This site on a predicted peroxiredoxin from Hyphomicrobiales posed a problem of mixed chemistry: a binder had to satisfy exposed backbone groups, cover small nonpolar patches and accommodate charges of both signs. Every structure and outcome here came from prediction, with no affinity measured.

Target: MHFAISATYGPTDPTRAMLPFIFATSAVQSGDSVTLMLFADAVFTAIEGVGAKLVPVGPPNRYEEIAAHPNVTLMVCKPCVEARGLAASALDKRVKLAGMNEFHAAAKQPDSRVVNF

Starting nanobody: QVQLVESGGGVVQTGDSLMLSCTVSGHIDDDSVVGWFRQTPRKQREFVAAIRLLSGASIYGNSVKGRFTVSRDNAKNMVYLRMNSLKPEDTAVYFCAVKDPFRPYVNRPENYDYWGQGTQVTVSS

The predicted pose of the binder on its target:
Amino acid sequence: MHFAISATYGPTDPTRAMLPFIFATSAVQSGDSVTLMLFADAVFTAIEGVGAKLVPVGPPNRYEEIAAHPNVTLMVCKPCVEARGLAASALDKRVKLAGMNEFHAAAKQPDSRVVNF
Amino acid sequence: QVQLVESGGGVVQTGDSLMLSCTVSGHIDDDSVVGWFRQTPRKQREFVAAIRLLSGASIYGNSVKGRFTVSRDNAKNMVYLRMNSLKPEDTAVYFCAVKDPFRPYVNRPENYDYWGQGTQVTVSS
Repeated sequence: MHFAISATYGPTDPTRAMLPFIFATSAVQSGDSVTLMLFADAVFTAIEGVGAKLVPVGPPNRYEEIAAHPNVTLMVCKPCVEARGLAASALDKRVKLAGMNEFHAAAKQPDSRVVNF
Repeated sequence: QVQLVESGGGVVQTGDSLMLSCTVSGHIDDDSVVGWFRQTPRKQREFVAAIRLLSGASIYGNSVKGRFTVSRDNAKNMVYLRMNSLKPEDTAVYFCAVKDPFRPYVNRPENYDYWGQGTQVTVSS
């Protein structure tokens, strides 16, 4: 199974910011593939050093495990990054700058399910 | 353009170890996924292992888990497959390949853009 996950919460809500990564962990542990797109303020989670330091209330931090995983494509919305004045060089090297076209293509795969956070 | 060349194949005995090398040349994203696949004449390509080059994180096919190890040396542009406790069933042509970064599933050969020519591994009884 492939999961196309969209996420909109950034570091100012660290619990909600982490939930897509918790879902992705369950997915890859089950042998599933994940495309995780960070939209809007969620792009801030992808700043180098930020995602790994979130302190959610309740769930563990799974950012590093997911960003490193071979069966995960971690995307950041390029227009969202530009609108927020973030340089691509400030982002985690393991993320891919992408747009809605790339997320739509992932969601459209025949065995894909879409999950929104 | 990306080129991959496998080496290190050969004839070994059951229980032996062997290390395959994959030289990756050309313009490749630092954070690529490289996969190892194998093929026998009557079967489709079977997923063996994959490694994400930047992190070193790896994933293995069920038939080789615990026996094979994938690793990389990014300074040398090399990916390795160490095969321990070899069995006759491991006899195959082994291929390395680079995955399309925007396609899902490391274990599906159709998601890989560039392939090596393969190297034969033969495990005698």

Numbering runs sequentially along each chain, without an antibody scheme. Every edit was in the nanobody, and "the reference" means the best design so far.

## Variant 1: P104V

One would expect P104V to bind much more weakly than the starting design. In CDR3, proline had rested against target H2 and Q109. Valine kept those contacts and added target A106, but binder P101 and Y105 lost hydrogen bonds to target T73, S33 and D111. Proline's rigid ring probably held the loop in register.

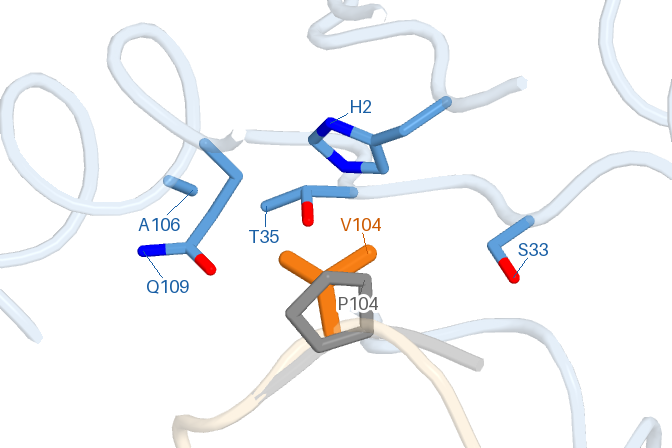
P104V beside target H2, A106 and Q109, with the old side chain gray, the new one orange and target residues blue. Here and below, any dashes link polar atoms that lie close in one sampled model; only those that persist from model to model count as bonds in the text.

## Variant 2: Y105W

Y105W appeared to impair predicted binding. This CDR3 tyrosine had hydrogen-bonded to target M1, H2, S33 and D111. Tryptophan lay against target M1, G31, D32 and S33 without those bonds, and binder R108 lost its salt bridge to target D111. A larger ring apparently could not replace tyrosine's shape and hydroxyl.

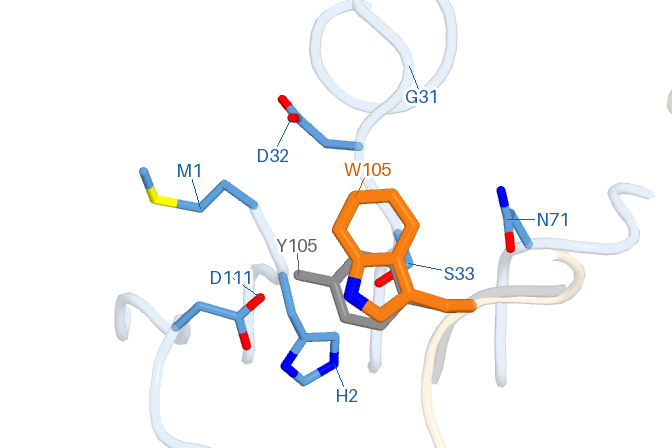
Y105W with target M1, H2, S33 and D111.

## Variant 3: R52M and P104Y

When R52M and P104Y were introduced, predicted binding weakened sharply, and no reliable pose emerged. CDR2's R52 had bonded to the backbone of target A67, H69, V72 and R94, which methionine's side chain cannot do. P104Y also removed the CDR3 proline, so either edit could have been responsible.

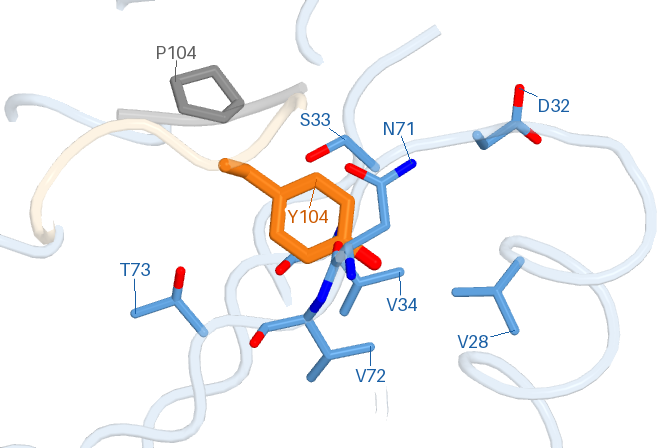
P104Y laid onto the earlier design's pose, near target D32, S33 and N71.

## Variant 4: A57G and P101F

Incorporating A57G and P101F boosted predicted affinity, and this became the reference. In CDR3, P101 had offered a backbone hydrogen bond to target T73; phenylalanine instead spread across target P70, V72, T73 and K96. In CDR2, glycine largely gave up alanine's contact with target P70. The added nonpolar burial is an appealing explanation, but neither edit was tested alone.

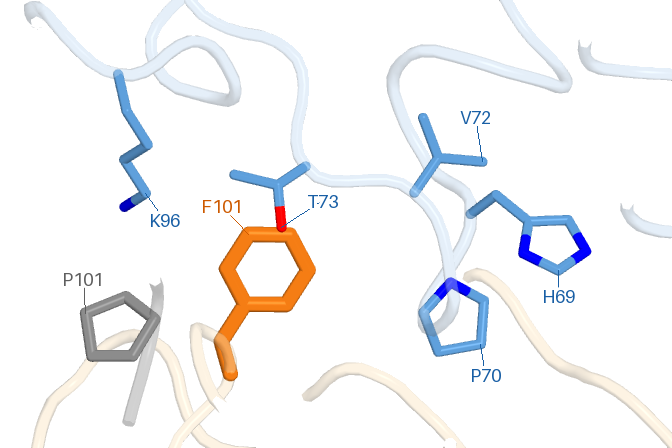
P101F with target P70, V72, T73 and K96.

## Variant 5: S55L

The short version for S55L: much worse predicted binding. This CDR2 serine had touched target A68 and R94 and hydrogen-bonded to the A68 backbone. Leucine left A68 for target K93 and R94. Binder G57 picked up a backbone bond to A68, but a small polar side chain seemed better suited to this helix end.

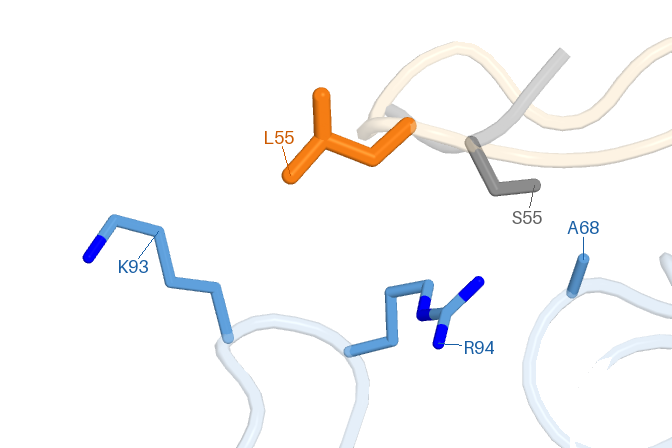
S55L with target A68, K93 and R94.

## Variant 6: G57Y and S58Y

One would expect G57Y with S58Y to bind far less tightly than the reference. Both CDR2 positions had only grazed the target. Y57 now pressed on target A68 and P70, while Y58 remained peripheral. Binder F101 lost contact with target P70 and V72, suggesting that the added bulk disturbed packing nearby.

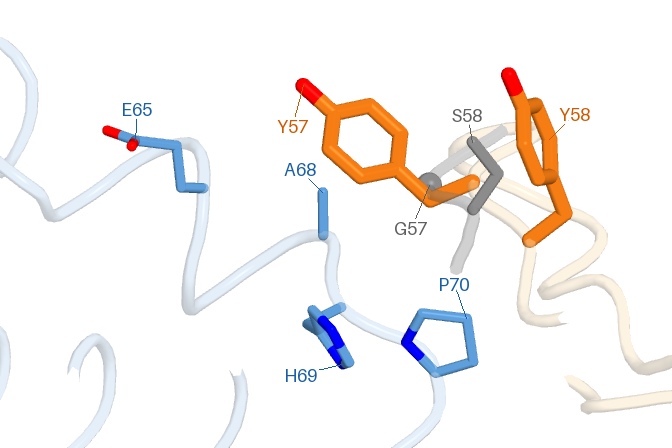
G57Y and S58Y near target A68, H69 and P70.

## Variant 7: I59R

I59R appeared to impair modelled binding severely. Isoleucine, in CDR2, had leaned on target H69 and P70, whereas arginine reached to the backbone of target V28. A long, charged side chain without a salt-bridge partner was probably a poor fit here.

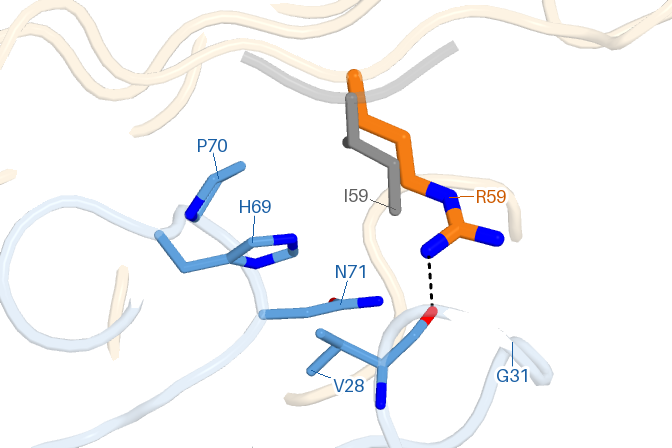
I59R with target V28, H69 and P70.

## Variant 8: V106I

When V106I was introduced, predicted binding fell steeply. Both side chains at this CDR3 position sat against target P70 and N71, and the backbone bond to N71 survived. Binder Y105, however, lost its own backbone bond to N71. The extra carbon may have crowded the loop, though the contacts hardly explain so large a drop.

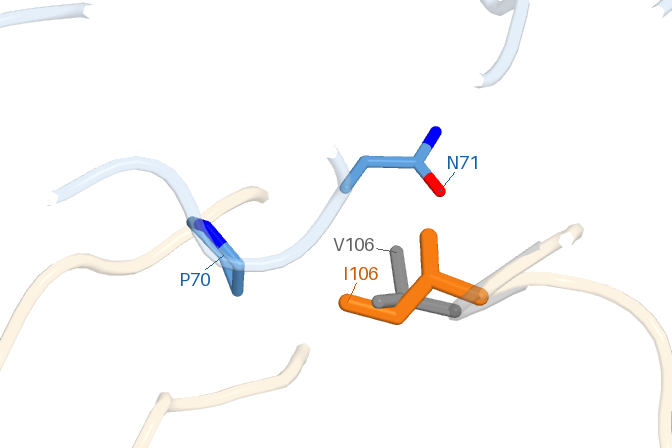
V106I against target P70 and N71.

## Variant 9: V33L and F101W

Incorporating V33L and F101W reduced predicted affinity. In CDR1, leucine touched target P70 just as valine had. Tryptophan exchanged phenylalanine's contacts with target P70 and V72 for M75 and a backbone bond to T73, while binder F102 lost target T73 and K96. The larger ring may have displaced its neighbor, but V33L could also have contributed.

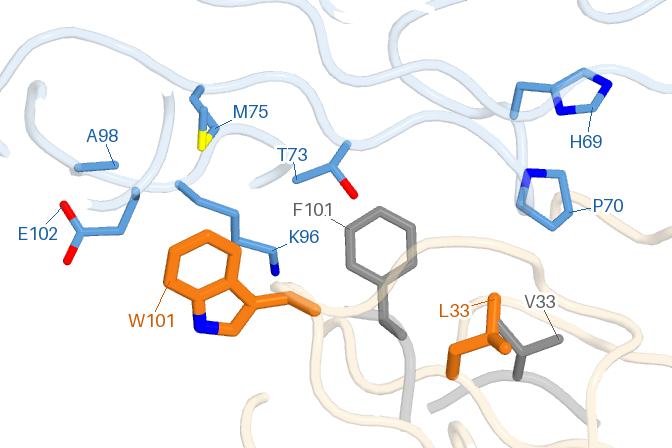
F101W and V33L with target P70, T73, M75 and K96.

## Variant 10: S55H and V106T

The short version for S55H with V106T: binding was computed to be much worse. No trustworthy pose was found. Histidine put a ring where serine had bonded to target A68, and threonine put a hydroxyl where valine had met target P70 and N71. Either mismatch could have mattered.

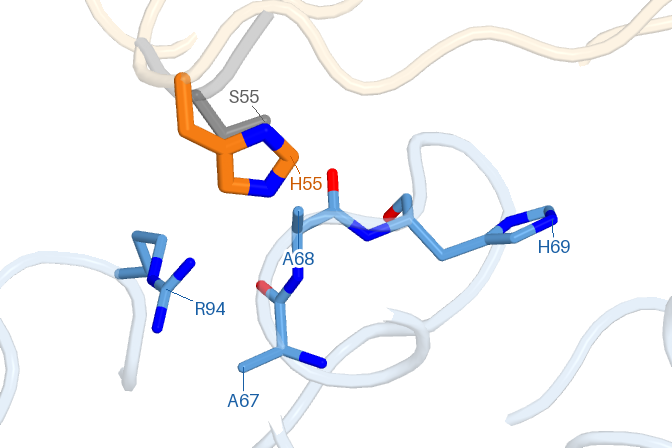
S55H laid onto the earlier design's pose, near target A67, A68 and R94.

## Variant 11: R52K and F102W

One would expect R52K with F102W to bind about as tightly as the reference, which stayed in place. The pose shifted, though. Lysine bonded to target T73 in place of arginine's bonds to the A67 and R94 backbone. In CDR3, position 102 moved from target T73 and K96 to H2, Q109 and P110, with hydrogen bonds to S33 and Q109. Gains and losses apparently balanced.

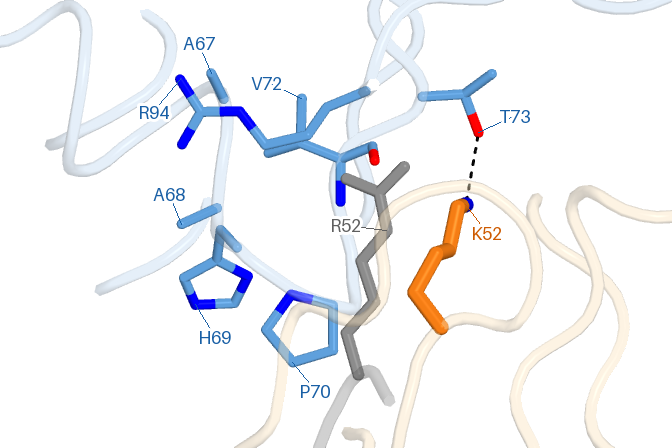
R52K with target A67, P70, T73 and R94.

## Variant 12: R52Y

R52Y appeared to impair predicted binding greatly, leaving no dependable pose. Arginine had bridged the backbone of target A67 and R94 despite the positive charge of target K96 nearby. A stiff ring with a single hydroxyl presumably could not reproduce that reach.

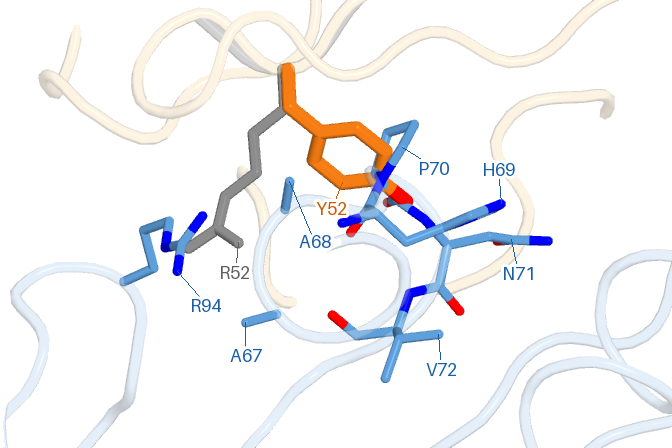
R52Y laid onto the earlier design's pose, near target A67, P70 and R94.

## Variant 13: I59A

When I59A was introduced, predicted binding improved, and it was carried forward as the new reference. Alanine only brushed target H69 and P70, where isoleucine had packed, and binder Y105 gained a bond to the target M1 backbone. That bond had also appeared with I59R, so it is an insufficient explanation. Less bulk may have let the nanobody seat better.

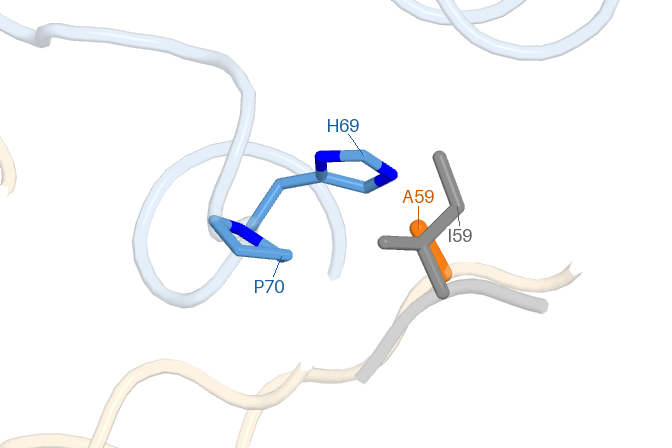
I59A beside target H69 and P70.

## Variant 14: R52K

Incorporating R52K alone greatly reduced predicted affinity. Lysine bonded to the backbone of target H69 and V72 instead of A67 and R94, and binder F101 lost target P70 and V72. Charge alone seemed insufficient without arginine's broad guanidinium. Lysine had been tolerated earlier, but alongside F102W and I59, in a shifted pose.

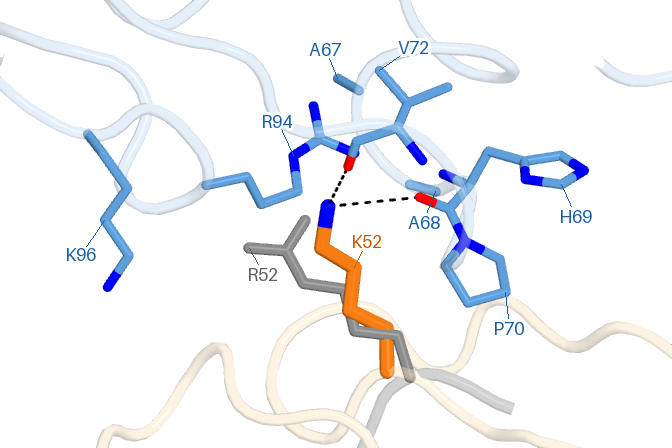
R52K with target A67, H69, V72 and R94.

## Variant 15: Y105T

The short version for Y105T: far weaker predicted binding. Threonine hydrogen-bonded to target S33 and kept the backbone bond to N71, but lost target M1, H2 and D111. Together with Y105W, this suggested that the position needed both a ring and a hydroxyl at its tip.

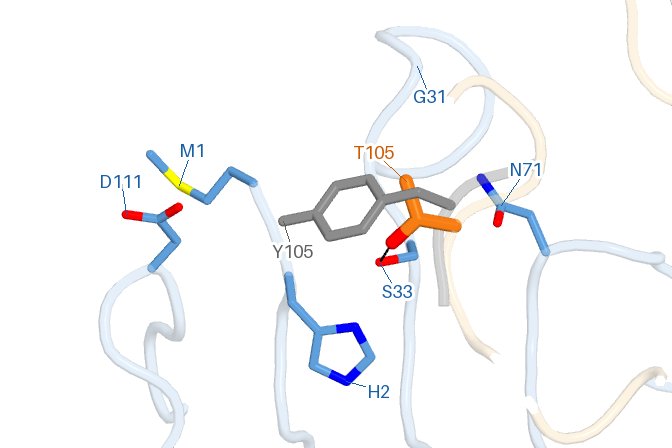
Y105T with target M1, H2, S33 and D111.

## Variant 16: D31N and A59I

One would expect D31N with A59I to bind much more weakly than the reference. In CDR1, asparagine traded the salt bridge with target K96 for a bond to the R94 backbone, although binder D29 took over the bridge. Isoleucine again pressed on target P70, and binder R52 lost its bonds to target A67 and R94. Reversing I59A probably contributed, leaving D31N's share uncertain.

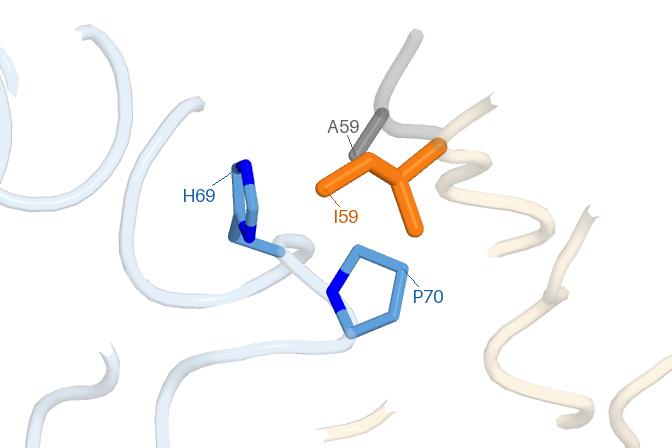
A59I beside target H69 and P70.

## What the target wants

The best design was variant 13, carrying A57G, I59A and P101F. It had a confidently modelled interface and was predicted to bind far better than the start.

Final nanobody: QVQLVESGGGVVQTGDSLMLSCTVSGHIDDDSVVGWFRQTPRKQREFVAAIRLLSGGSAYGNSVKGRFTVSRDNAKNMVYLRMNSLKPEDTAVYFCAVKDFFRPYVNRPENYDYWGQGTQVTVSS

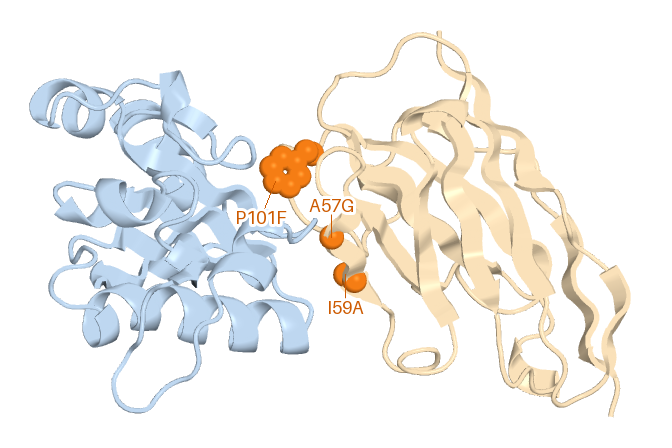
The final complex, with the target pale blue, the binder pale orange and side chains that differ from the start as orange spheres.

The predictions favored binder R52 and a small, polar S55 to engage exposed backbone at target A67, A68 and R94. They favored Y105 reaching the target's N-terminus and D111, with P104 beside it and a compact V106 against target P70 and N71. Phenylalanines at binder 101 and 102 covered the patch around target T73 and K96, while binder D31 and R108 paired with target K96 and D111, though these residues' individual contributions were not isolated.

Around target P70, the predictions favored small side chains, as with binder G57 and A59. They argued against adding bulk at binder 55, 57–59 or 106, and against assuming that a similar residue could stand in for R52 or Y105.